Q: The target is a TonB C-terminal domain-containing protein from Verrucomicrobiae: MDIPRFGRRGKFSDDEDDPLGAGDAAEPPVPTLKTQPIYPSALLKKSIGGKVLVTAVVNVSGQVVKATIKQSSGQNDLDKAAVQAVLKWKFKPGKKNGKPVQATCLIPYTFEVKKN

The starting antibody Fv, numbered sequentially along each chain, is: VH: DVQLQESGPSLVKPSQTLSLTCSVTGDSITSGYWSWIRKFPGNRLEYMGYVRKDGSAYYNPSLKSRISITRDTSKNQYYLDLNSVTTEDTATYYCANLEGEYWGQGTLVTVSA VL: DIVLTQSPATLSVTPGNSVSLSCRASQSVWQQLHWYQQKSHESPRLLIKYAIFLESGIPSRFSGSGSGTDFTLSINSVETEDFGMYFCQQVWRRPFTFGGGTKLEIK

Computed backbone of the complex, before any changes:
Amino acid sequence: MDIPRFGRRGKFSDDEDDPLGAGDAAEPPVPTLKTQPIYPSALLKKSIGGKVLVTAVVNVSGQVVKATIKQSSGQNDLDKAAVQAVLKWKFKPGKKNGKPVQATCLIPYTFEVKKN
Amino acid sequence: DVQLQESGPSLVKPSQTLSLTCSVTGDSITSGYWSWIRKFPGNRLEYMGYVRKDGSAYYNPSLKSRISITRDTSKNQYYLDLNSVTTEDTATYYCANLEGEYWGQGTLVTVSA
Amino acid sequence: DIVLTQSPATLSVTPGNSVSLSCRASQSVWQQLHWYQQKSHESPRLLIKYAIFLESGIPSRFSGSGSGTDFTLSINSVETEDFGMYFCQQVWRRPFTFGGGTKLEIK
């Protein structure tokens, strides 16, 4: 199996599955606007919560251009609420060698009902 | 399941190069990011660097002039080379995936005259 | 580099009691913090990732909390197999750094 040497070792190759989410950025993206997810009312009434991990792809302008579930809460509606919120987040973009780069950011959410 | 195992010398003389091998089974090294981490006497852990899916490496700046991390995809192995060692490099060396899910057993390397 | 300070350095506990271990970062690491256990003569074992996610196979008596600079690992009803070293690691900015550890020992 022959793999071309040139072009397969570039630092700008597709790296959407970076396991830590920071990619090659020396400076990770930093959130500047965080939107809270809307707790689904049916799950809130039943006191059903969970933890969800969302992968956000942040472009060079600091906008979230893709949000996907990295680790599900086990509740589709909680996962959906988290993704919808993350899509509205804004960031200071990640940087490499002083230049903005597209990077991923892993965003954990906890849905819980606080008891008084 | 993924398993990692370090191999190499347990004793290295000052000024020499410390060379270690990590053998990976249960996954291809081209499918992940693979790290070297060391633990000094006294329980201080230091992250040394890692190799990416494309074969390029990140090095901790504290080691940048002395460290090299490379791989051989045909053997499913990756390597640590640490140049110009001193007694301060005496440590247990671990290979691990970047996420920290899988670790080798560790190998003690003593740097002594 | 981001410095992680773990406290206390040593924590003595009678099995069955609950404990909390602290990790404080010198600057915000958001929620990009992992917890490891290391028993004598063993490799580190990932317990908690991203401050709050329990790793598969880890007992539910372990939990994590915190964000920013202050993080806590909690162990409800400590069991004898829980004694050993505990390390936090930040995975926010390279180089990824570790705390100095907390030794959990039998009282």

A: Every structure and every effect on binding here is a computed prediction, not a measurement.

Q: Would light-chain p.Ile52Tyr make the binder better?

A: Probably not; it looks far worse. This CDR-L2 isoleucine rests against target Lys51 and Pro108, and its backbone hydrogen-bonds to Lys51. The mutant has no reliable pose, perhaps because a long aromatic side chain crowds that spot.

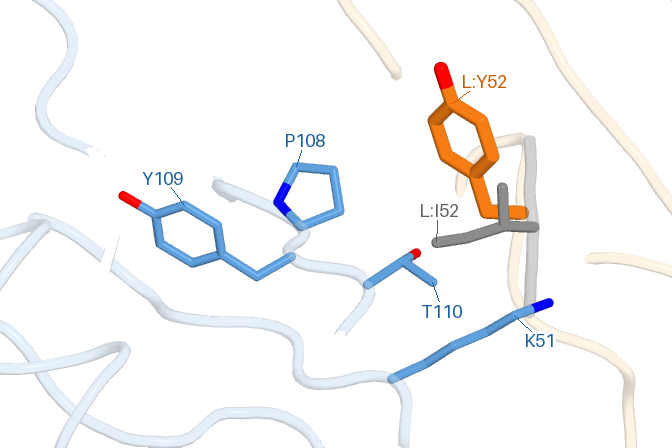
Light-chain p.Ile52Tyr near target Lys51 and Pro108, with the old side chain gray, the new one orange and target residues blue. Dashes in these pictures mark polar contacts in a single prediction; the description keeps to bonds found in a majority of the models.

Q: Say whether light-chain p.Phe53Tyr raises binding.

A: It doesn't; predicted binding drops sharply. The phenylalanine lies against target Lys51, Val52, Leu53, Gln71 and Pro108. With tyrosine the placement becomes uncertain, suggesting that the added hydroxyl finds no room or partner.

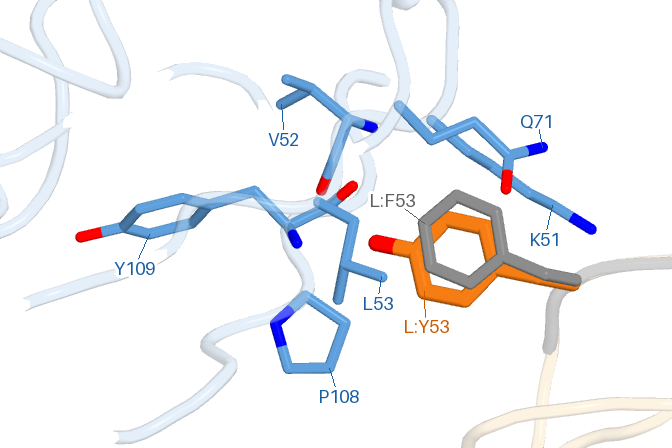
Light-chain p.Phe53Tyr laid onto the earlier pose, near target Lys51, Leu53 and Pro108.

Q: Does the light-chain p.Lys49His mutant retain less affinity than the baseline?

A: Yes, it is predicted to retain less. This framework lysine only grazes target Gln71, so its contacts hardly explain why the mutant lacks a dependable pose.

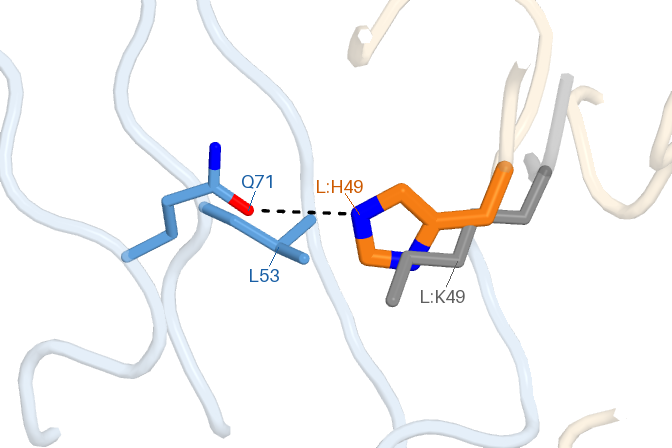
Light-chain p.Lys49His near target Leu53 and Gln71.

Q: Would light-chain p.Trp30Phe improve the binder?

A: Probably not; it looks about unchanged, so the baseline stays. The CDR-L1 tryptophan touches target Pro31, Lys34 and Trp89, while phenylalanine finds no lasting contact. The pose shifts, and light-chain Arg94 loses its hydrogen bond to target Gly23. Those contacts seem dispensable here.

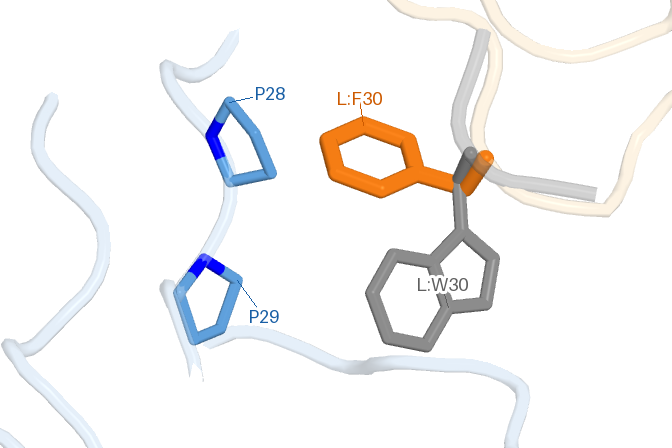
Light-chain p.Trp30Phe near target Pro28 and Pro29, with the old binder laid onto the new pose.

Q: Say whether heavy-chain p.Arg52His and p.Gly55Asp, with light-chain p.Ile52Leu and p.Trp92Asn, raise binding.

A: They don't; predicted binding falls steeply, with no clear pose. The swaps remove the arginine's salt bridge to target Asp24, reshape the side chain against target Lys51 and Pro108, and take a ring off target Pro28. The glycine has no stable contact to lose. No single swap can be blamed.

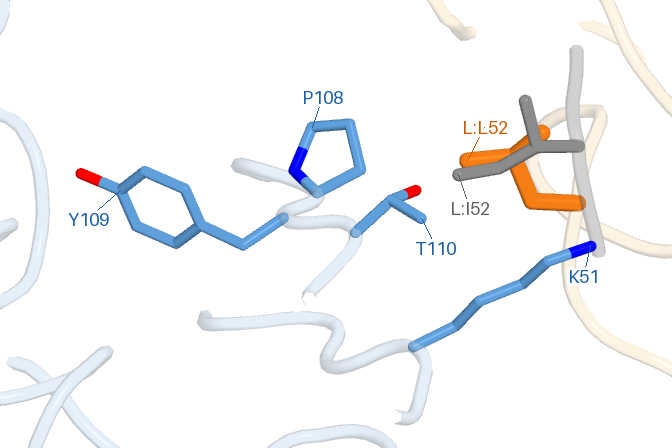
Light-chain p.Ile52Leu near target Lys51 and Pro108.

Q: Does the light-chain p.Tyr50Lys mutant retain less affinity?

A: Yes, far less is predicted. The tyrosine covers target Leu53 and Leu106 and hydrogen-bonds to the target's Pro19 backbone. A flexible, charged lysine probably suits those leucines poorly, and no trustworthy pose emerges.

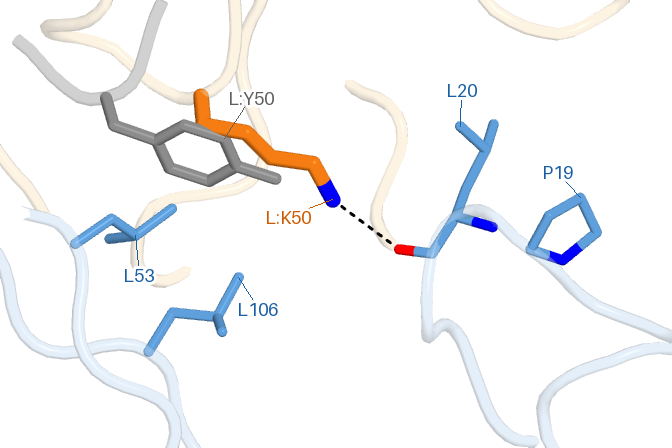
Light-chain p.Tyr50Lys near target Pro19, Leu53 and Leu106.

Q: Would heavy-chain p.Lys53His help?

A: Probably not; it looks far worse, with an uncertain pose. The CDR-H2 lysine only brushes target Asp17. Losing positive charge beside an acidic stretch may matter, but so light a contact leaves the size of the drop unexplained.

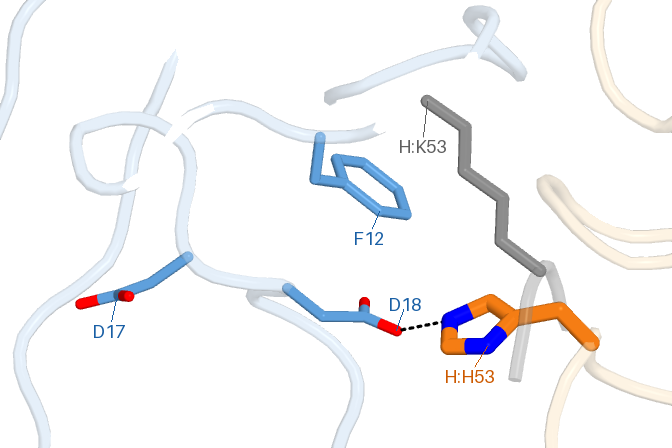
Heavy-chain p.Lys53His near target Asp17 and Asp18.

Q: Say whether light-chain p.Arg94Leu raises binding.

A: It doesn't; it is predicted to lower it. This CDR-L3 arginine hydrogen-bonds to the backbone of target Gly23, in an aspartate-rich loop. Leucine offers neither a side-chain donor nor a charge, which may be why the mutant has no settled pose.

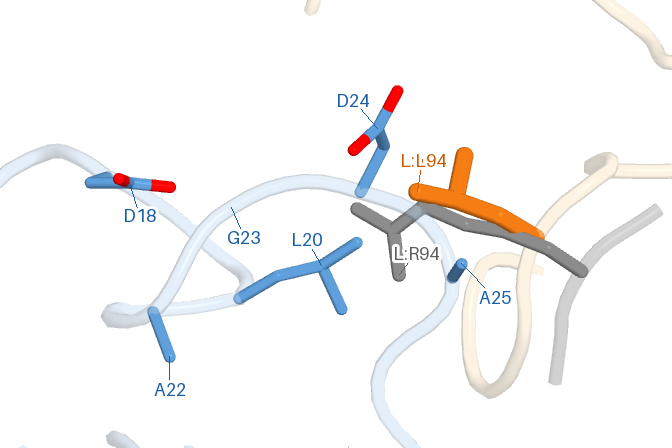
Light-chain p.Arg94Leu near target Gly23 and Asp24.

Q: Does the light-chain p.Phe53Ile mutant retain less affinity?

A: No, it is predicted to hold more, and becomes the baseline. Isoleucine keeps target Lys51 and Pro108 while giving up Val52, Leu53 and Gln71. Meanwhile, heavy-chain Tyr33 gains target Asp18, and light-chain Trp30 gains target Cys105 and Ile107. A compact, nonpolar side chain may let the rest of the binder seat better.

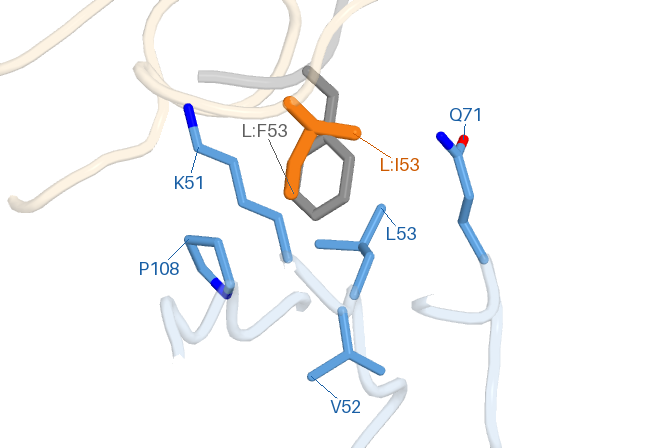
Light-chain p.Phe53Ile near target Lys51, Leu53 and Pro108.

Q: Would light-chain p.Lys49Trp make the binder better?

A: Probably not; it looks worse. The lysine now hydrogen-bonds to target Gln71. Tryptophan keeps that bond and adds packing against target Leu53 and Lys70, but the pose moves and heavy-chain Tyr33 leaves target Asp18. As with histidine, a ring may fit less well than a flexible chain.

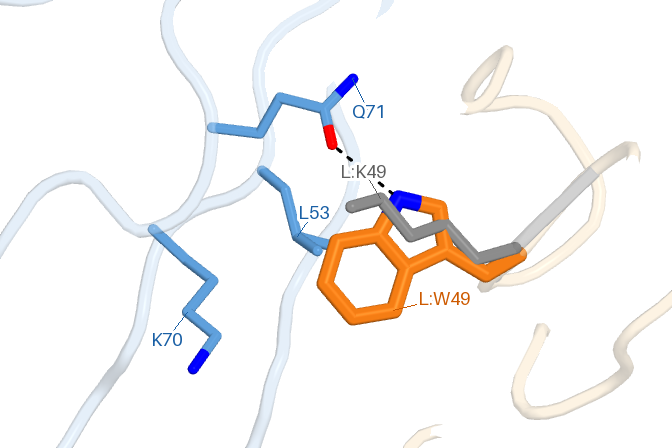
Light-chain p.Lys49Trp near target Leu53, Lys70 and Gln71.

Q: Say whether heavy-chain p.Asp54Ser and p.Glu99Ser, with light-chain p.Ile53Leu and p.Arg93Ser, raise binding.

A: They don't; predicted binding is much lower, and the pose is unresolved. In this baseline, the aspartate touches target Lys11 and hydrogen-bonds to the target backbone at Phe12 and Ser13, while the glutamate skims target Pro19. The isoleucine meets target Lys51 and Pro108, and the arginine meets target Pro28. Any of these swaps could contribute.

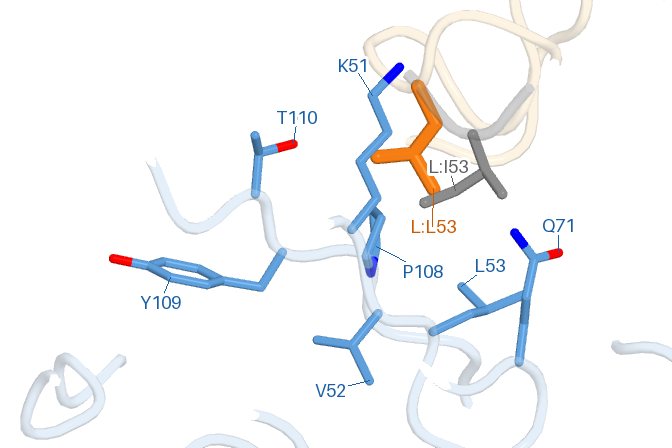
Light-chain p.Ile53Leu near target Lys51 and Pro108.

Q: Does the light-chain p.Trp92Phe mutant retain less affinity?

A: No, it is predicted to hold more, and the swap is kept. Tryptophan touches target Pro28 and Val30; phenylalanine keeps only Pro28. Nearby, light-chain Arg94 gains a hydrogen bond to the target's Ala25 backbone. The smaller ring may cover the proline while letting the loop settle.

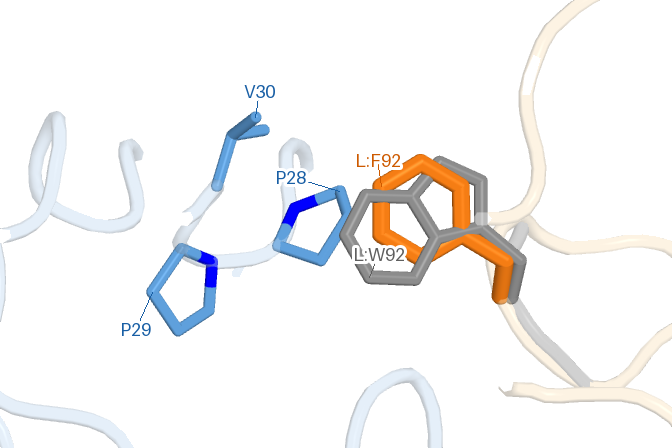
Light-chain p.Trp92Phe near target Pro28 and Val30.

Q: Would heavy-chain p.Asp54Ser alone improve things?

A: Probably not; it looks about the same, so it is not kept. In the current baseline the aspartate no longer holds the target consistently, and neither does serine.

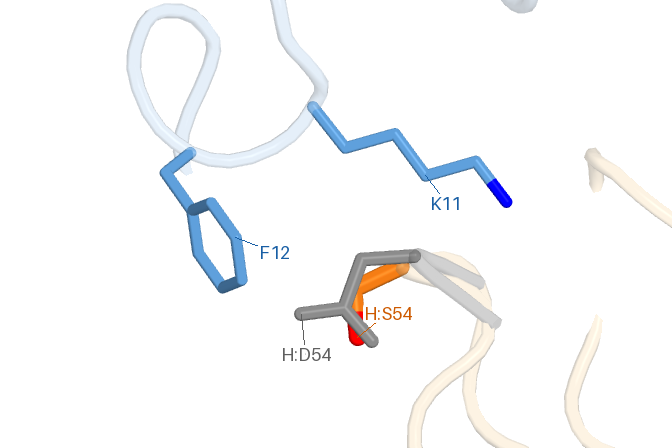
Heavy-chain p.Asp54Ser near target Lys11 and Phe12, with the old binder laid onto the new pose.

Q: Say whether heavy-chain p.Tyr33Arg, p.Tyr50Phe and p.Glu99Asp, with light-chain p.Phe92Ile, raise binding.

A: They don't; predicted binding declines. Heavy-chain position 33 trades target Asp18 and Ala22 for Asp17. Position 50, without its hydroxyl, loses its hydrogen bond and packing with target Ala22, and position 99 leaves target Pro19 to graze Lys70. The light-chain isoleucine still meets target Pro28.

In the shifted pose, light-chain Arg94 gains a salt bridge to target Asp18 but loses its bond to Ala25, and heavy-chain Arg52 loses its salt bridge to target Asp24. Together, the swaps seem to loosen the grip on this loop.

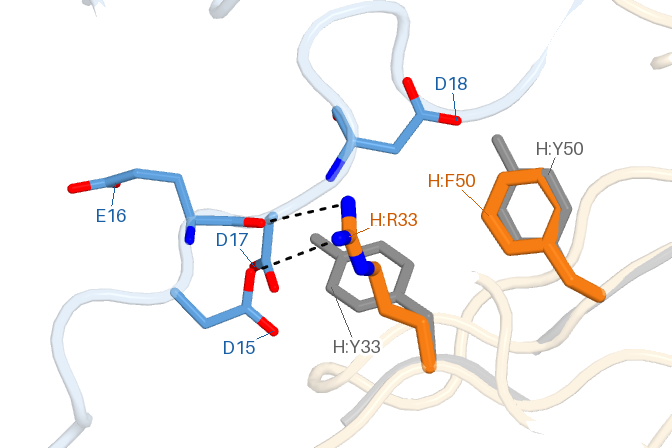
Heavy-chain p.Tyr33Arg and p.Tyr50Phe near target Asp17 and Asp18, with the old binder laid onto the new pose.

Q: Does the mutant with heavy-chain p.Tyr33Glu and light-chain p.Phe92Val, p.Arg94Leu and p.Phe96Gln retain less affinity?

A: Yes, much less is predicted, with no credible pose. Glutamate replaces a ring lying against target Asp18 and Ala22, risking repulsion, and leucine removes the arginine's bonds to the target backbone at Gly23 and Ala25. Light-chain Phe92 no longer supplies a ring for target Pro28, while Phe96 has only faint contact with target Leu20 and Ala22 to lose. The effects cannot be separated.

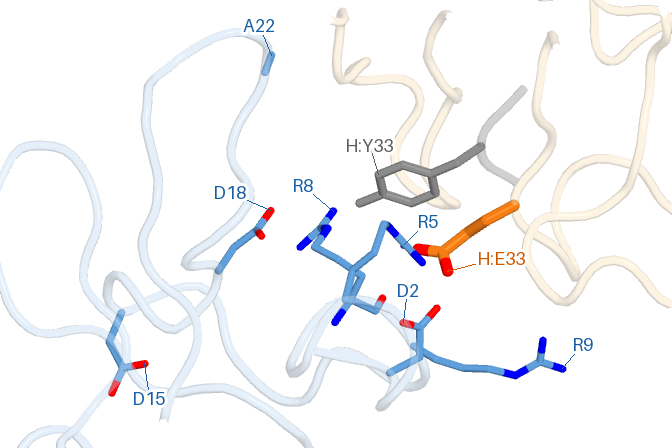
Heavy-chain p.Tyr33Glu near target Asp15, Asp18 and Ala22.

Q: Would heavy-chain p.Asp54Ser and p.Ser56Gly, with light-chain p.Trp30Phe and p.Gln31Gly, make the binder better?

A: Probably, yes; it looks far better and becomes the baseline. Light-chain position 30 keeps target Pro31 and exchanges Trp89, Cys105 and Ile107 for Val30, while position 31 withdraws to the edge of target Pro108. Heavy-chain Ser54 just reaches target Asp15, and position 56 remains without lasting contact.

The pose shifts so that heavy-chain Tyr33 and Tyr50 both hydrogen-bond to target Asp24. That may outweigh losing the contacts of heavy-chain Lys53 with target Asp17, light-chain Ile53 with target Pro108, and light-chain Arg94 with target Ala25. The swaps at 30 and 54 each look neutral alone on earlier baselines, so the credit stays with the combination.

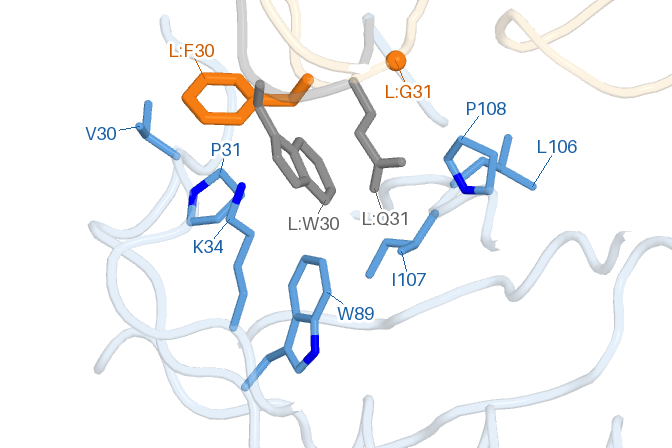
Light-chain p.Trp30Phe and p.Gln31Gly near target Val30, Pro31 and Pro108.

Q: Say whether heavy-chain p.Tyr33Ile, p.Tyr50Asn, p.Ser54Gly and p.Gly56Ser raise binding.

A: They don't; predicted binding is roughly flat, and the baseline stands. Both tyrosine bonds to target Asp24 disappear as the pose shifts. The isoleucine meets target Asp18 and Pro19, and the asparagine finds no regular partner. The new glycine's backbone and the new serine hydrogen-bond to target Asp15, which may compensate.

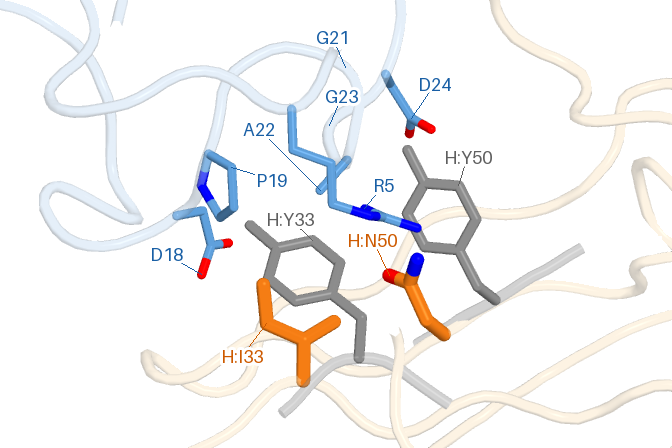
Heavy-chain p.Tyr33Ile and p.Tyr50Asn near target Asp18, Pro19 and Asp24.

Q: Does the mutant with heavy-chain p.Arg52Tyr and light-chain p.Ile52Leu, p.Arg93Thr and p.Arg94Tyr retain less affinity?

A: Yes, far less is predicted, in a different pose. Heavy-chain Arg52 and light-chain Arg94 each form a salt bridge with target Asp24; the replacement tyrosines go to target Asp18 and Leu20, respectively. Leucine keeps target Pro108 and Tyr109 but loses Lys51, while threonine still touches target Pro28. Losing the charge around Asp24 is a plausible cause, though not an isolated one.

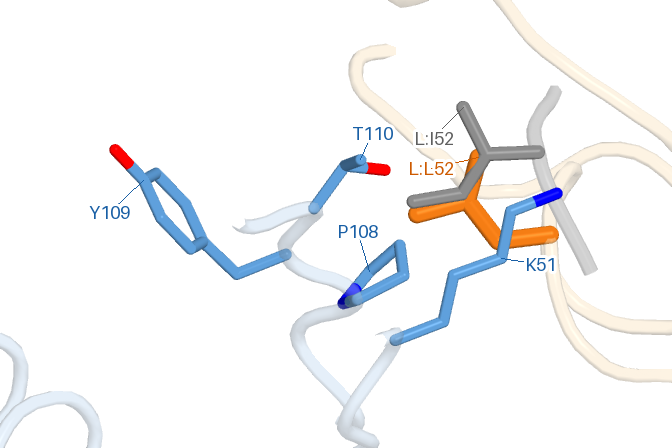
Light-chain p.Ile52Leu near target Lys51, Pro108 and Tyr109.

Q: Which design is best overall?

A: The one carrying heavy-chain p.Asp54Ser and p.Ser56Gly with light-chain p.Trp30Phe, p.Gln31Gly, p.Phe53Ile and p.Trp92Phe. It has a confidently modelled interface and is predicted to bind far better than the start: VH: DVQLQESGPSLVKPSQTLSLTCSVTGDSITSGYWSWIRKFPGNRLEYMGYVRKSGGAYYNPSLKSRISITRDTSKNQYYLDLNSVTTEDTATYYCANLEGEYWGQGTLVTVSA VL: DIVLTQSPATLSVTPGNSVSLSCRASQSVFGQLHWYQQKSHESPRLLIKYAIILESGIPSRFSGSGSGTDFTLSINSVETEDFGMYFCQQVFRRPFTFGGGTKLEIK

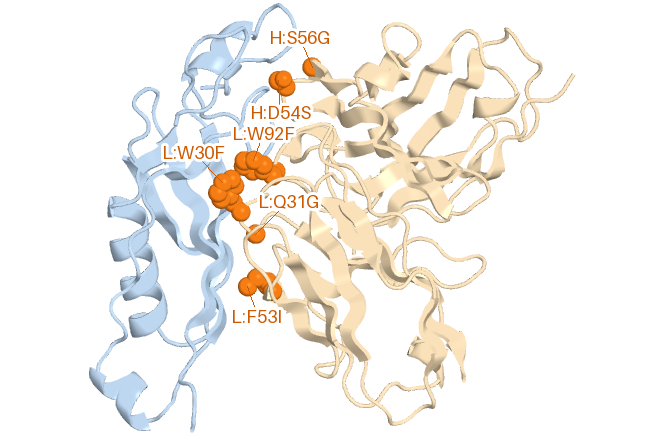
The final complex, with the target pale blue, the binder pale orange and side chains that differ from the start as orange spheres.

Q: What does this target want from a binder?

A: The predictions favor positive charges and hydrogen-bond donors around target Asp24, supplied by heavy-chain Arg52, Tyr33 and Tyr50 and light-chain Arg94. The tyrosines appear replaceable when other contacts form.

On the target's strands, they favor light-chain Tyr50 over Leu53, Leu106 and Pro108, and compact isoleucines at light-chain 52 and 53 against Lys51. Light-chain Gln32 bonds to the target's Leu106 backbone, and light-chain Lys49 to target Gln71. Phenylalanines at light-chain 92 and 30 cover target Pro28 and Pro31, though only the first helps on its own.

They disfavor tyrosine at light-chain 52 or 53, rings at light-chain 49, lysine at light-chain 50, histidine at heavy-chain 53, and removing the arginines facing the acidic loop. Here, a smaller side chain that lets its neighbors settle can fare better than a larger one that touches more.